The starting design was a 64-residue helical minibinder, modelled against a bacterial GatB/YqeY domain-containing protein. Every structure and effect described here was computed, and no binding measurement lies behind any of them.

Target sequence: MSELFARIKDDVKTAMKARDTERLSTLRMLQSTIKNQEIELKRPLTDDEITDVLATEIKKRRQSAEVYESGGRPELAEKEIQEIGFLQEYLPAQLSDEEAGAIVADAIAEVGAESRKDMGKVMGVVIPKLKGVYDTSKVKDLVLAKLG

Starting binder sequence: MSEAELVRLMIEAVKSGNPAKFRAALRLLEELLGDDEEVDRILREIFRRYPRHYYYYYYYYYYR

In silico complex, binder last:
């Protein structure tokens, strides 16, 4: 069993004892998702694979929040945002939009990008730096905003 | 958002396996229509087309 999965299992027990029902519900779903994949693969997941599960589950909740935002009801995404927060506790410290923007700006300067034609060069530098610490589905728009 | 746009988002959520997105679009559809029988009719049509997925989305609809 991976160290990350052992930590998740321990935190389920802690949430249960603390009667932290929202955290418990989120972590039980994560635990079940991991267990189902281990059954399909017939082996334990590595910490890297569990990180991929976390990223996927976060992305699904971000997509749900986007529906509420597009419908003019961002306040309804509160549960999604809360669940994302619980899942992110198992990932490296996440970058803010401002911090990711600074990395994008540095990458633009590094490759000498001047226009949208340079998008591929910029993305090639930025994606490896942001993977696992920022929502990389947002990176293209962030780069476009800076290249104009 | 229009009824058609919300139904499209619900179908996209089914096809991509994203029950949280489905429930968000459904919540907005319920508010738009204000008619439980019309919403139920739309849900039955979606799940007639995608029957293997309705169990997961049904639980997210009722238990979230």

The binder rested mainly on its second helix. From that helix, K21, A24 and L28 lay against the target's V67, joined by L9 from the first helix, while A24, R27 and L28 met the target's Y68. At one end of this patch, binder N18 hydrogen-bonded to the target's Q63 and K60 backbone, and the backbones of binder G17 and A20 bonded to target K60 and S64, respectively. At the other end, binder E31 formed a salt bridge with target R73, and binder M1 rested on target S70 and G71.

The first candidate changed R to L at position 64, the binder's C-terminus, and predicted affinity was lower. The arginine had been near the target's K79, so removing a like charge might have seemed helpful. The candidate had no reliable pose, however, and the contacts do not explain the loss. The starting design remained the incumbent, the best design so far and the basis for the next mutations.

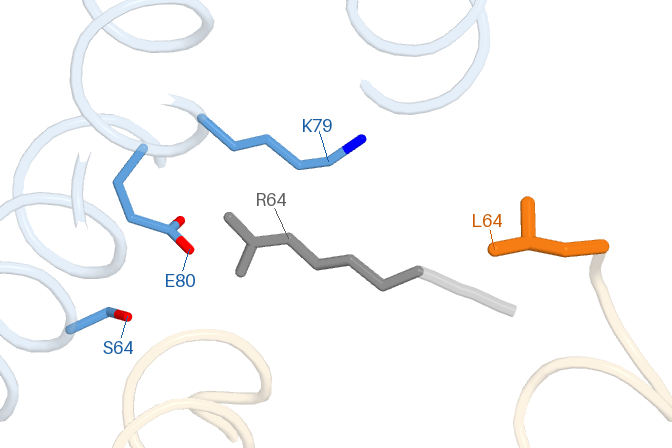
R to L at binder position 64, overlaid on the earlier pose near target S64, K79 and E80, with the old side chain gray, the new one orange and target residues blue. These views use one predicted model apiece and draw its polar contacts as dashes; a bond that most other predictions lack is treated as absent in the text.

The next candidate combined K to F at position 21, A to P at 25 and R to H at 64. Computed binding went down sharply. Binder K21 had lain against target V67, which A25 only grazed, and the new complex could not be placed with certainty. Proline lacks the backbone NH that a helix needs, making it a plausible culprit, though it was not tested alone.

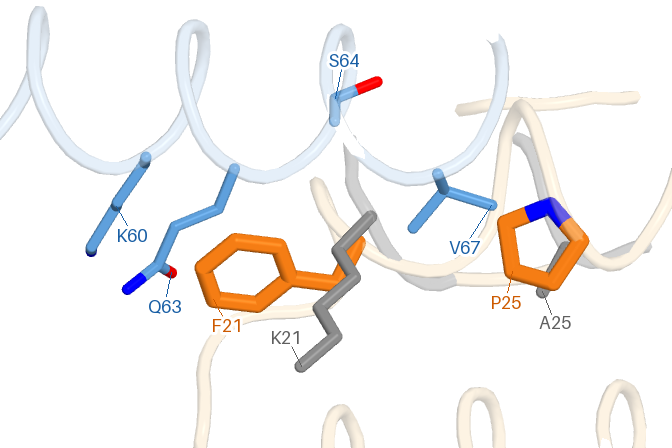
K to F at binder position 21 and A to P at 25, overlaid on the earlier pose beside target Q63, S64 and V67.

With K to E at position 21 and R to A at 27, predicted affinity was much lower. One mutation reversed a charge beside target V67, and the other removed most of a side chain that had covered target Y68 and L76. Either could have weakened the patch, and no dependable pose emerged to separate them.

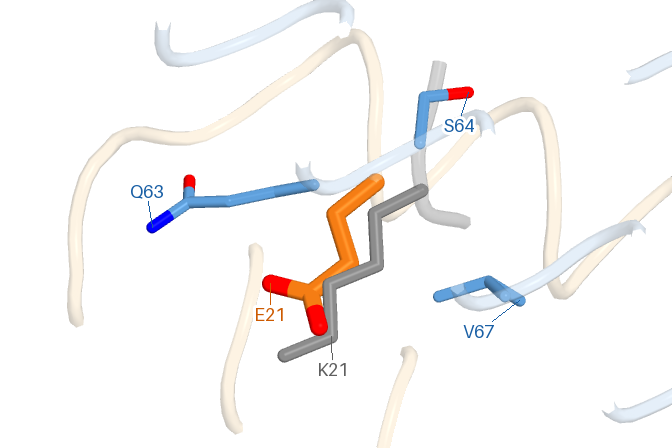
K to E at binder position 21, with target Q63, S64 and V67.

Changing M to T at position 1, L to I at 28 and E to Y at 31 sent computed binding far down. Binder L28 had touched target V67, Y68 and R73, and isoleucine branches closer to the backbone. Tyrosine could not replace E31's salt bridge, and threonine offered less reach toward target S70 and G71. With the pose uncertain, these remained possible causes only.

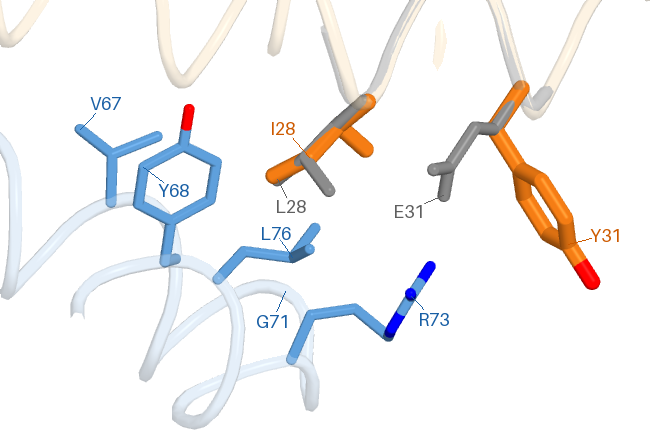
L to I at binder position 28 and E to Y at 31, overlaid on the earlier pose among target V67, Y68, G71 and R73.

A candidate with K to A at position 21, L to F at 28 and Y to W at 60 had much lower predicted affinity. It shortened one of the side chains on target V67 and replaced another with a rigid ring, while binder Y60 had merely brushed target M29. The fit around V67 may have suffered, but there was no trustworthy pose to inspect.

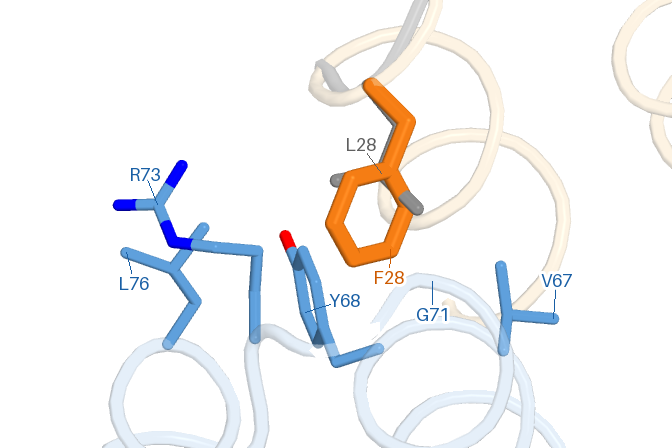
L to F at binder position 28, overlaid on the earlier pose near target V67, Y68 and R73.

Next came L to M at position 9, E to R at 30 and D to L at 40, and computed binding fell steeply. Of the three original residues, only L9 had a steady contact, with target V67. The other mutations removed two negative charges and might have affected the binder's own fold. How this candidate would sit was unresolved.

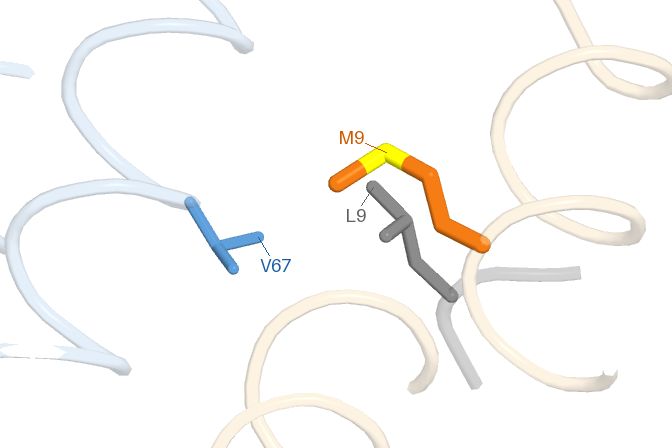
L to M at binder position 9, beside target V67.

The single mutation E to D at position 31 gave higher predicted affinity. Aspartate kept the salt bridge with target R73 using a side chain one carbon shorter. It may hold the charge in place with less flexibility to lose, although the contact itself was of the same kind. This candidate became the incumbent.

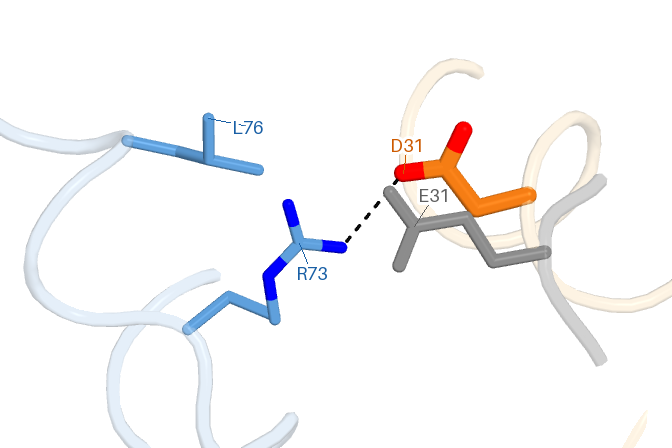
E to D at binder position 31, with target R73 and L76.

Predicted affinity was far lower for R to H at position 23, A to K at 24 and R to Y at 27. Binder R23 had been near target K79, R27 had lain on target Y68 and L76, and A24 had nestled against target S64, V67 and Y68. A lysine plausibly had too little room in the alanine's place, though the candidate carried other changes and found no clear pose.

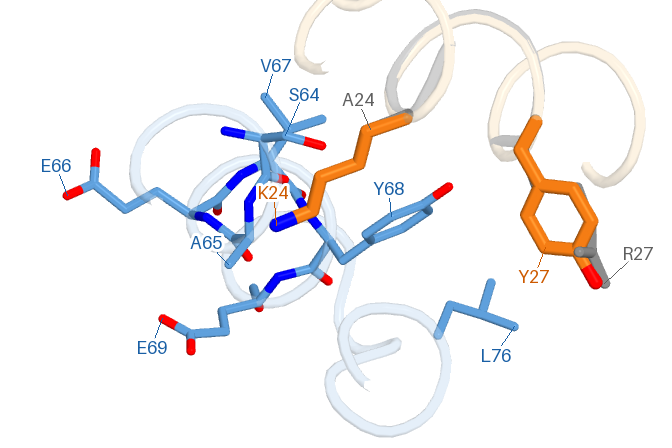
A to K at binder position 24 and R to Y at 27, overlaid on the earlier pose against target S64, V67, Y68 and L76.

Pairing L to M at position 9 with R to Q at 64 also took computed binding a long way down. Binder L9 had touched target V67, whereas R64 only skimmed target S25 and K79, and the new arrangement was uncertain. Both candidates with M9 had now lost ground, but so had every replacement of R64, so neither mutation could be singled out.

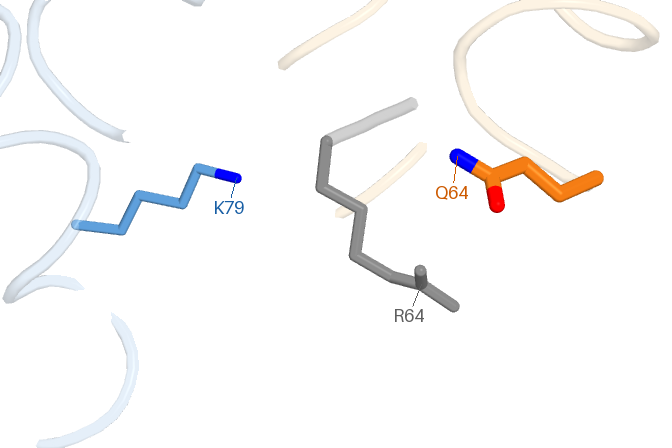
R to Q at binder position 64, overlaid on the earlier pose near target K79.

When A to R at position 20 was combined with K to M at 21, computed binding went up. Binder R20 kept the backbone hydrogen bond to target S64 and added salt bridges to target E80 and E83. It also lay against target R61, despite their like charges. Binder M21 retained the contact with target V67 and extended to Q63. Reaching an acidic pair and placing an uncharged chain beside a valine both make chemical sense, and either may have contributed. Both mutations joined D31 in the new incumbent.

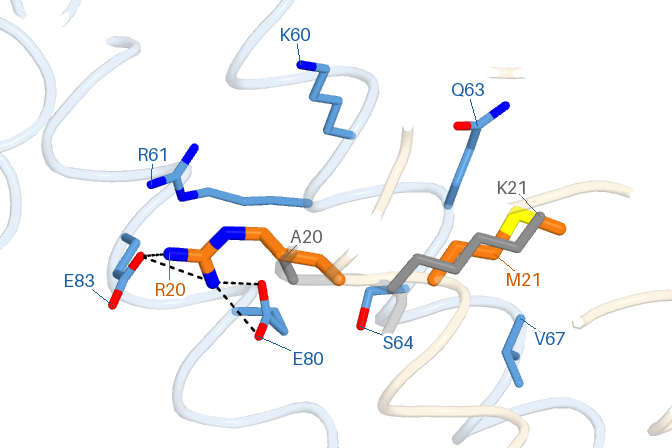
A to R at binder position 20 and K to M at 21, with target R61, Q63, S64, V67, E80 and E83.

The following candidate carried M to Q at position 1, R to H at 23 and A to G at 25, and its predicted affinity was lower. Binder Q1 stayed on target S70 and G71 and even added hydrogen bonds to S70. Positions 23 and 25 still made only glancing contact with target Y68 and V67. The contacts do not account for the decline, though glycine may have loosened the second helix.

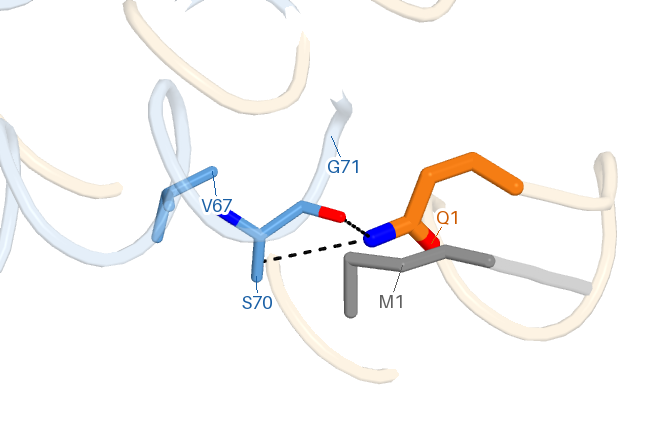
M to Q at binder position 1, near target V67, S70 and G71.

Computed binding went down with R to E at position 20 and M to K at 21. Binder E20 formed a salt bridge with target R61 but now faced the like charges of target E80 and E83. The restored K21 touched target V67 without reaching Q63. Elsewhere, binder N18 lost its bond to the target's K60 backbone, and binder R64 gained a salt bridge to target E83 while approaching the positive R61 and K79. The result suggests that the acidic pair is the better partner for position 20, though losing methionine may also have mattered.

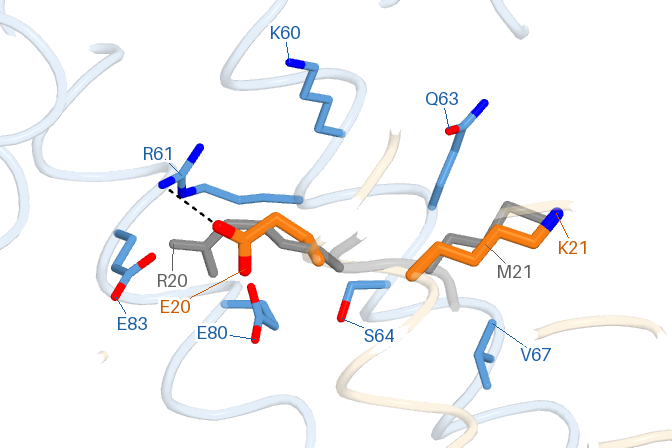
R to E at binder position 20 and M to K at 21, among target K60, R61, V67, E80 and E83.

Y to F at position 60 left predicted affinity essentially unchanged. Neither ring made steady contact with the target, so the lost hydroxyl apparently mattered little. The incumbent kept its tyrosine.

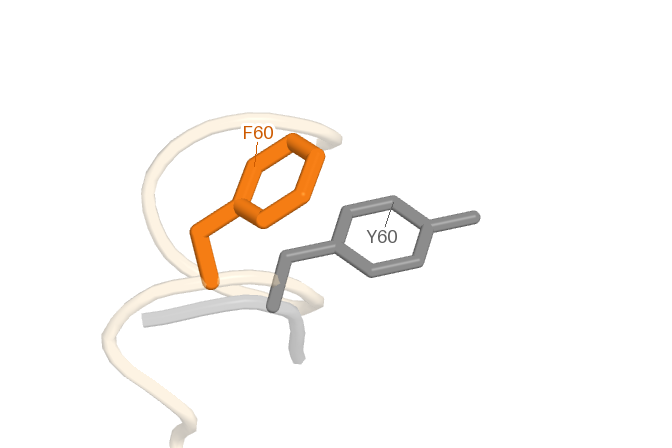
Y to F at binder position 60, with no target residue close enough to be drawn.

For R to K at position 20 together with L to Y at 28, computed binding dropped heavily. Lysine kept the charge but lacked the broad guanidinium group with which arginine had bridged target E80 and E83. Tyrosine put a large ring where leucine had fitted against target V67, Y68 and R73. No convincing pose was found, and the loss could have come from either.

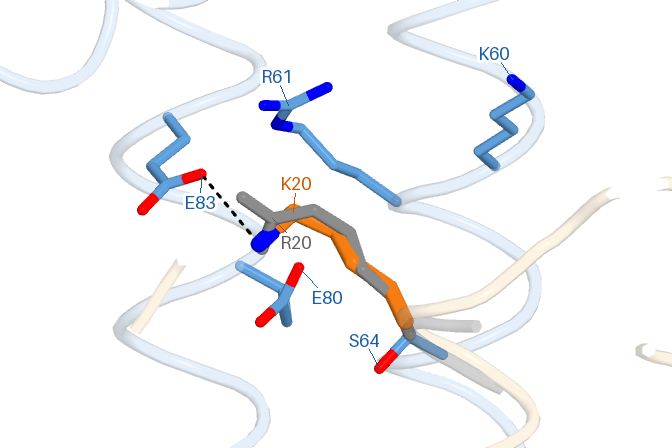
R to K at binder position 20, with target R61, S64, E80 and E83.

On its own, A to H at position 24 made predicted affinity much lower. Alanine's methyl group had sat against target S64, V67 and Y68, and with histidine the binder had no well-defined placement. This isolated mutation agreed with the earlier lysine candidate: the likely explanation is that the helices approach too closely here for a large side chain.

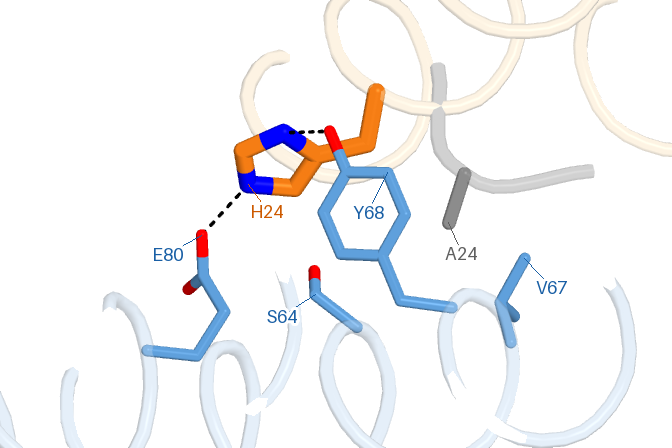
A to H at binder position 24, against target S64, V67 and Y68.

Another candidate brought together V to I at position 14, S to R at 16 and R to V at 27. Its predicted affinity was higher. Binder I14 had no steady target contact, and R16 only brushed target Q63. Binder V27 kept the contact with target Y68, gave up L76 and removed a positive charge near target R73, while binder L28 shifted from target Y68 to G71. Relief of repulsion may have helped, but alanine and tyrosine at 27 had also removed that charge in candidates that fared poorly. No mutation could take sole credit, and all three passed into the new incumbent.

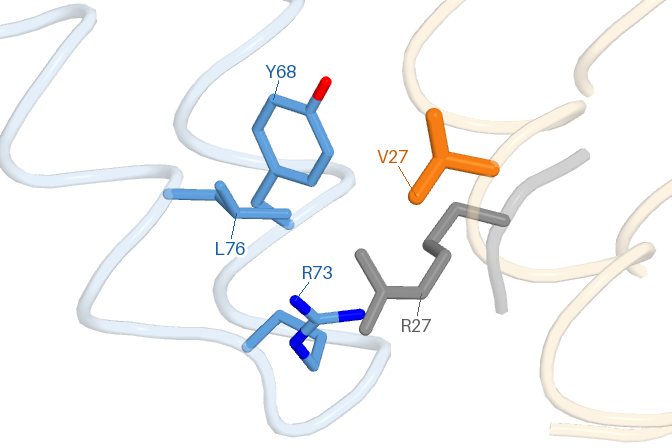
R to V at binder position 27, with target Y68, R73 and L76.

Computed binding held about level after M to A at position 10, R to A at 52 and Y to E at 56. None of these positions touched the target steadily, before or after, although binder A24 lost its contact with target S64. The mutations were not kept.

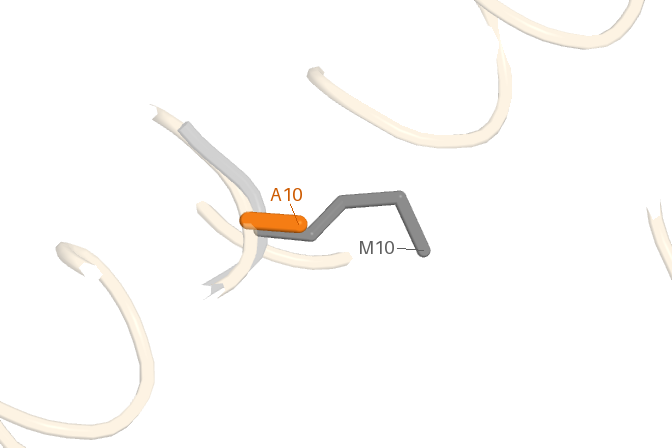
M to A at binder position 10, with no target residue near enough to be shown.

R to K at position 23 with E to R at 45 made no appreciable difference to predicted affinity. Lysine grazed target Y68 as arginine had, and position 45 remained without a steady contact. The incumbent stood.

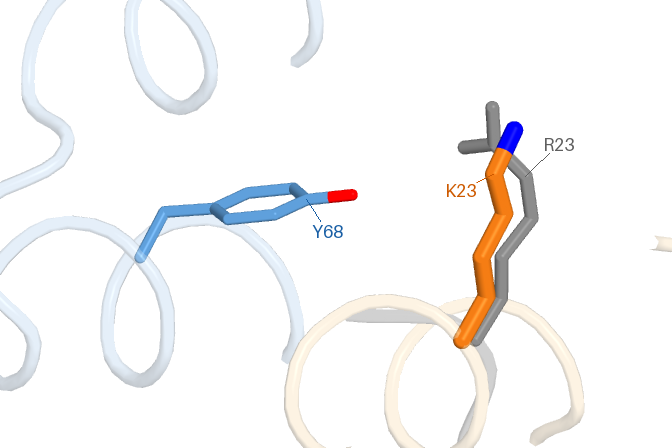
R to K at binder position 23, beside target Y68.

The best design overall was therefore the incumbent carrying V to I at position 14, S to R at 16, A to R at 20, K to M at 21, R to V at 27 and E to D at 31. Its predicted affinity was far higher than that of the starting design, and its interface was modelled with confidence.

Final binder sequence: MSEAELVRLMIEAIKRGNPRMFRAALVLLEDLLGDDEEVDRILREIFRRYPRHYYYYYYYYYYR

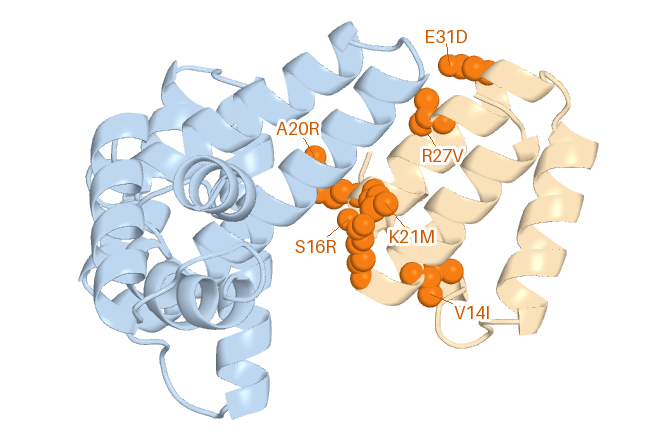
The whole final complex, with the target pale blue, the binder pale orange and the side chains that differ from the start shown as orange spheres.

For this target, the predictions favor a helix laid closely over V67 and Y68, with a charged contact at each end. On the binder, they favor a small alanine at position 24, surrounded by nonpolar side chains: leucine at 9 and 28, methionine at 21 and valine at 27. They favor arginine at binder position 20 to reach target E80 and E83, and aspartate over glutamate at 31 to pair with target R73. Binder N18, bonded to target K60 and Q63, and binder M1, on target S70 and G71, completed the modelled interface. The support is most direct at positions 24 and 31, where mutations were tested alone.

The predictions argue most clearly against bulk at binder position 24. With less certainty, because those mutations came in groups, they disfavor aromatic rings at 28, a negative charge at 20, and proline or glycine at 25. They also favor keeping the binder's terminal R64, for reasons its contacts did not reveal.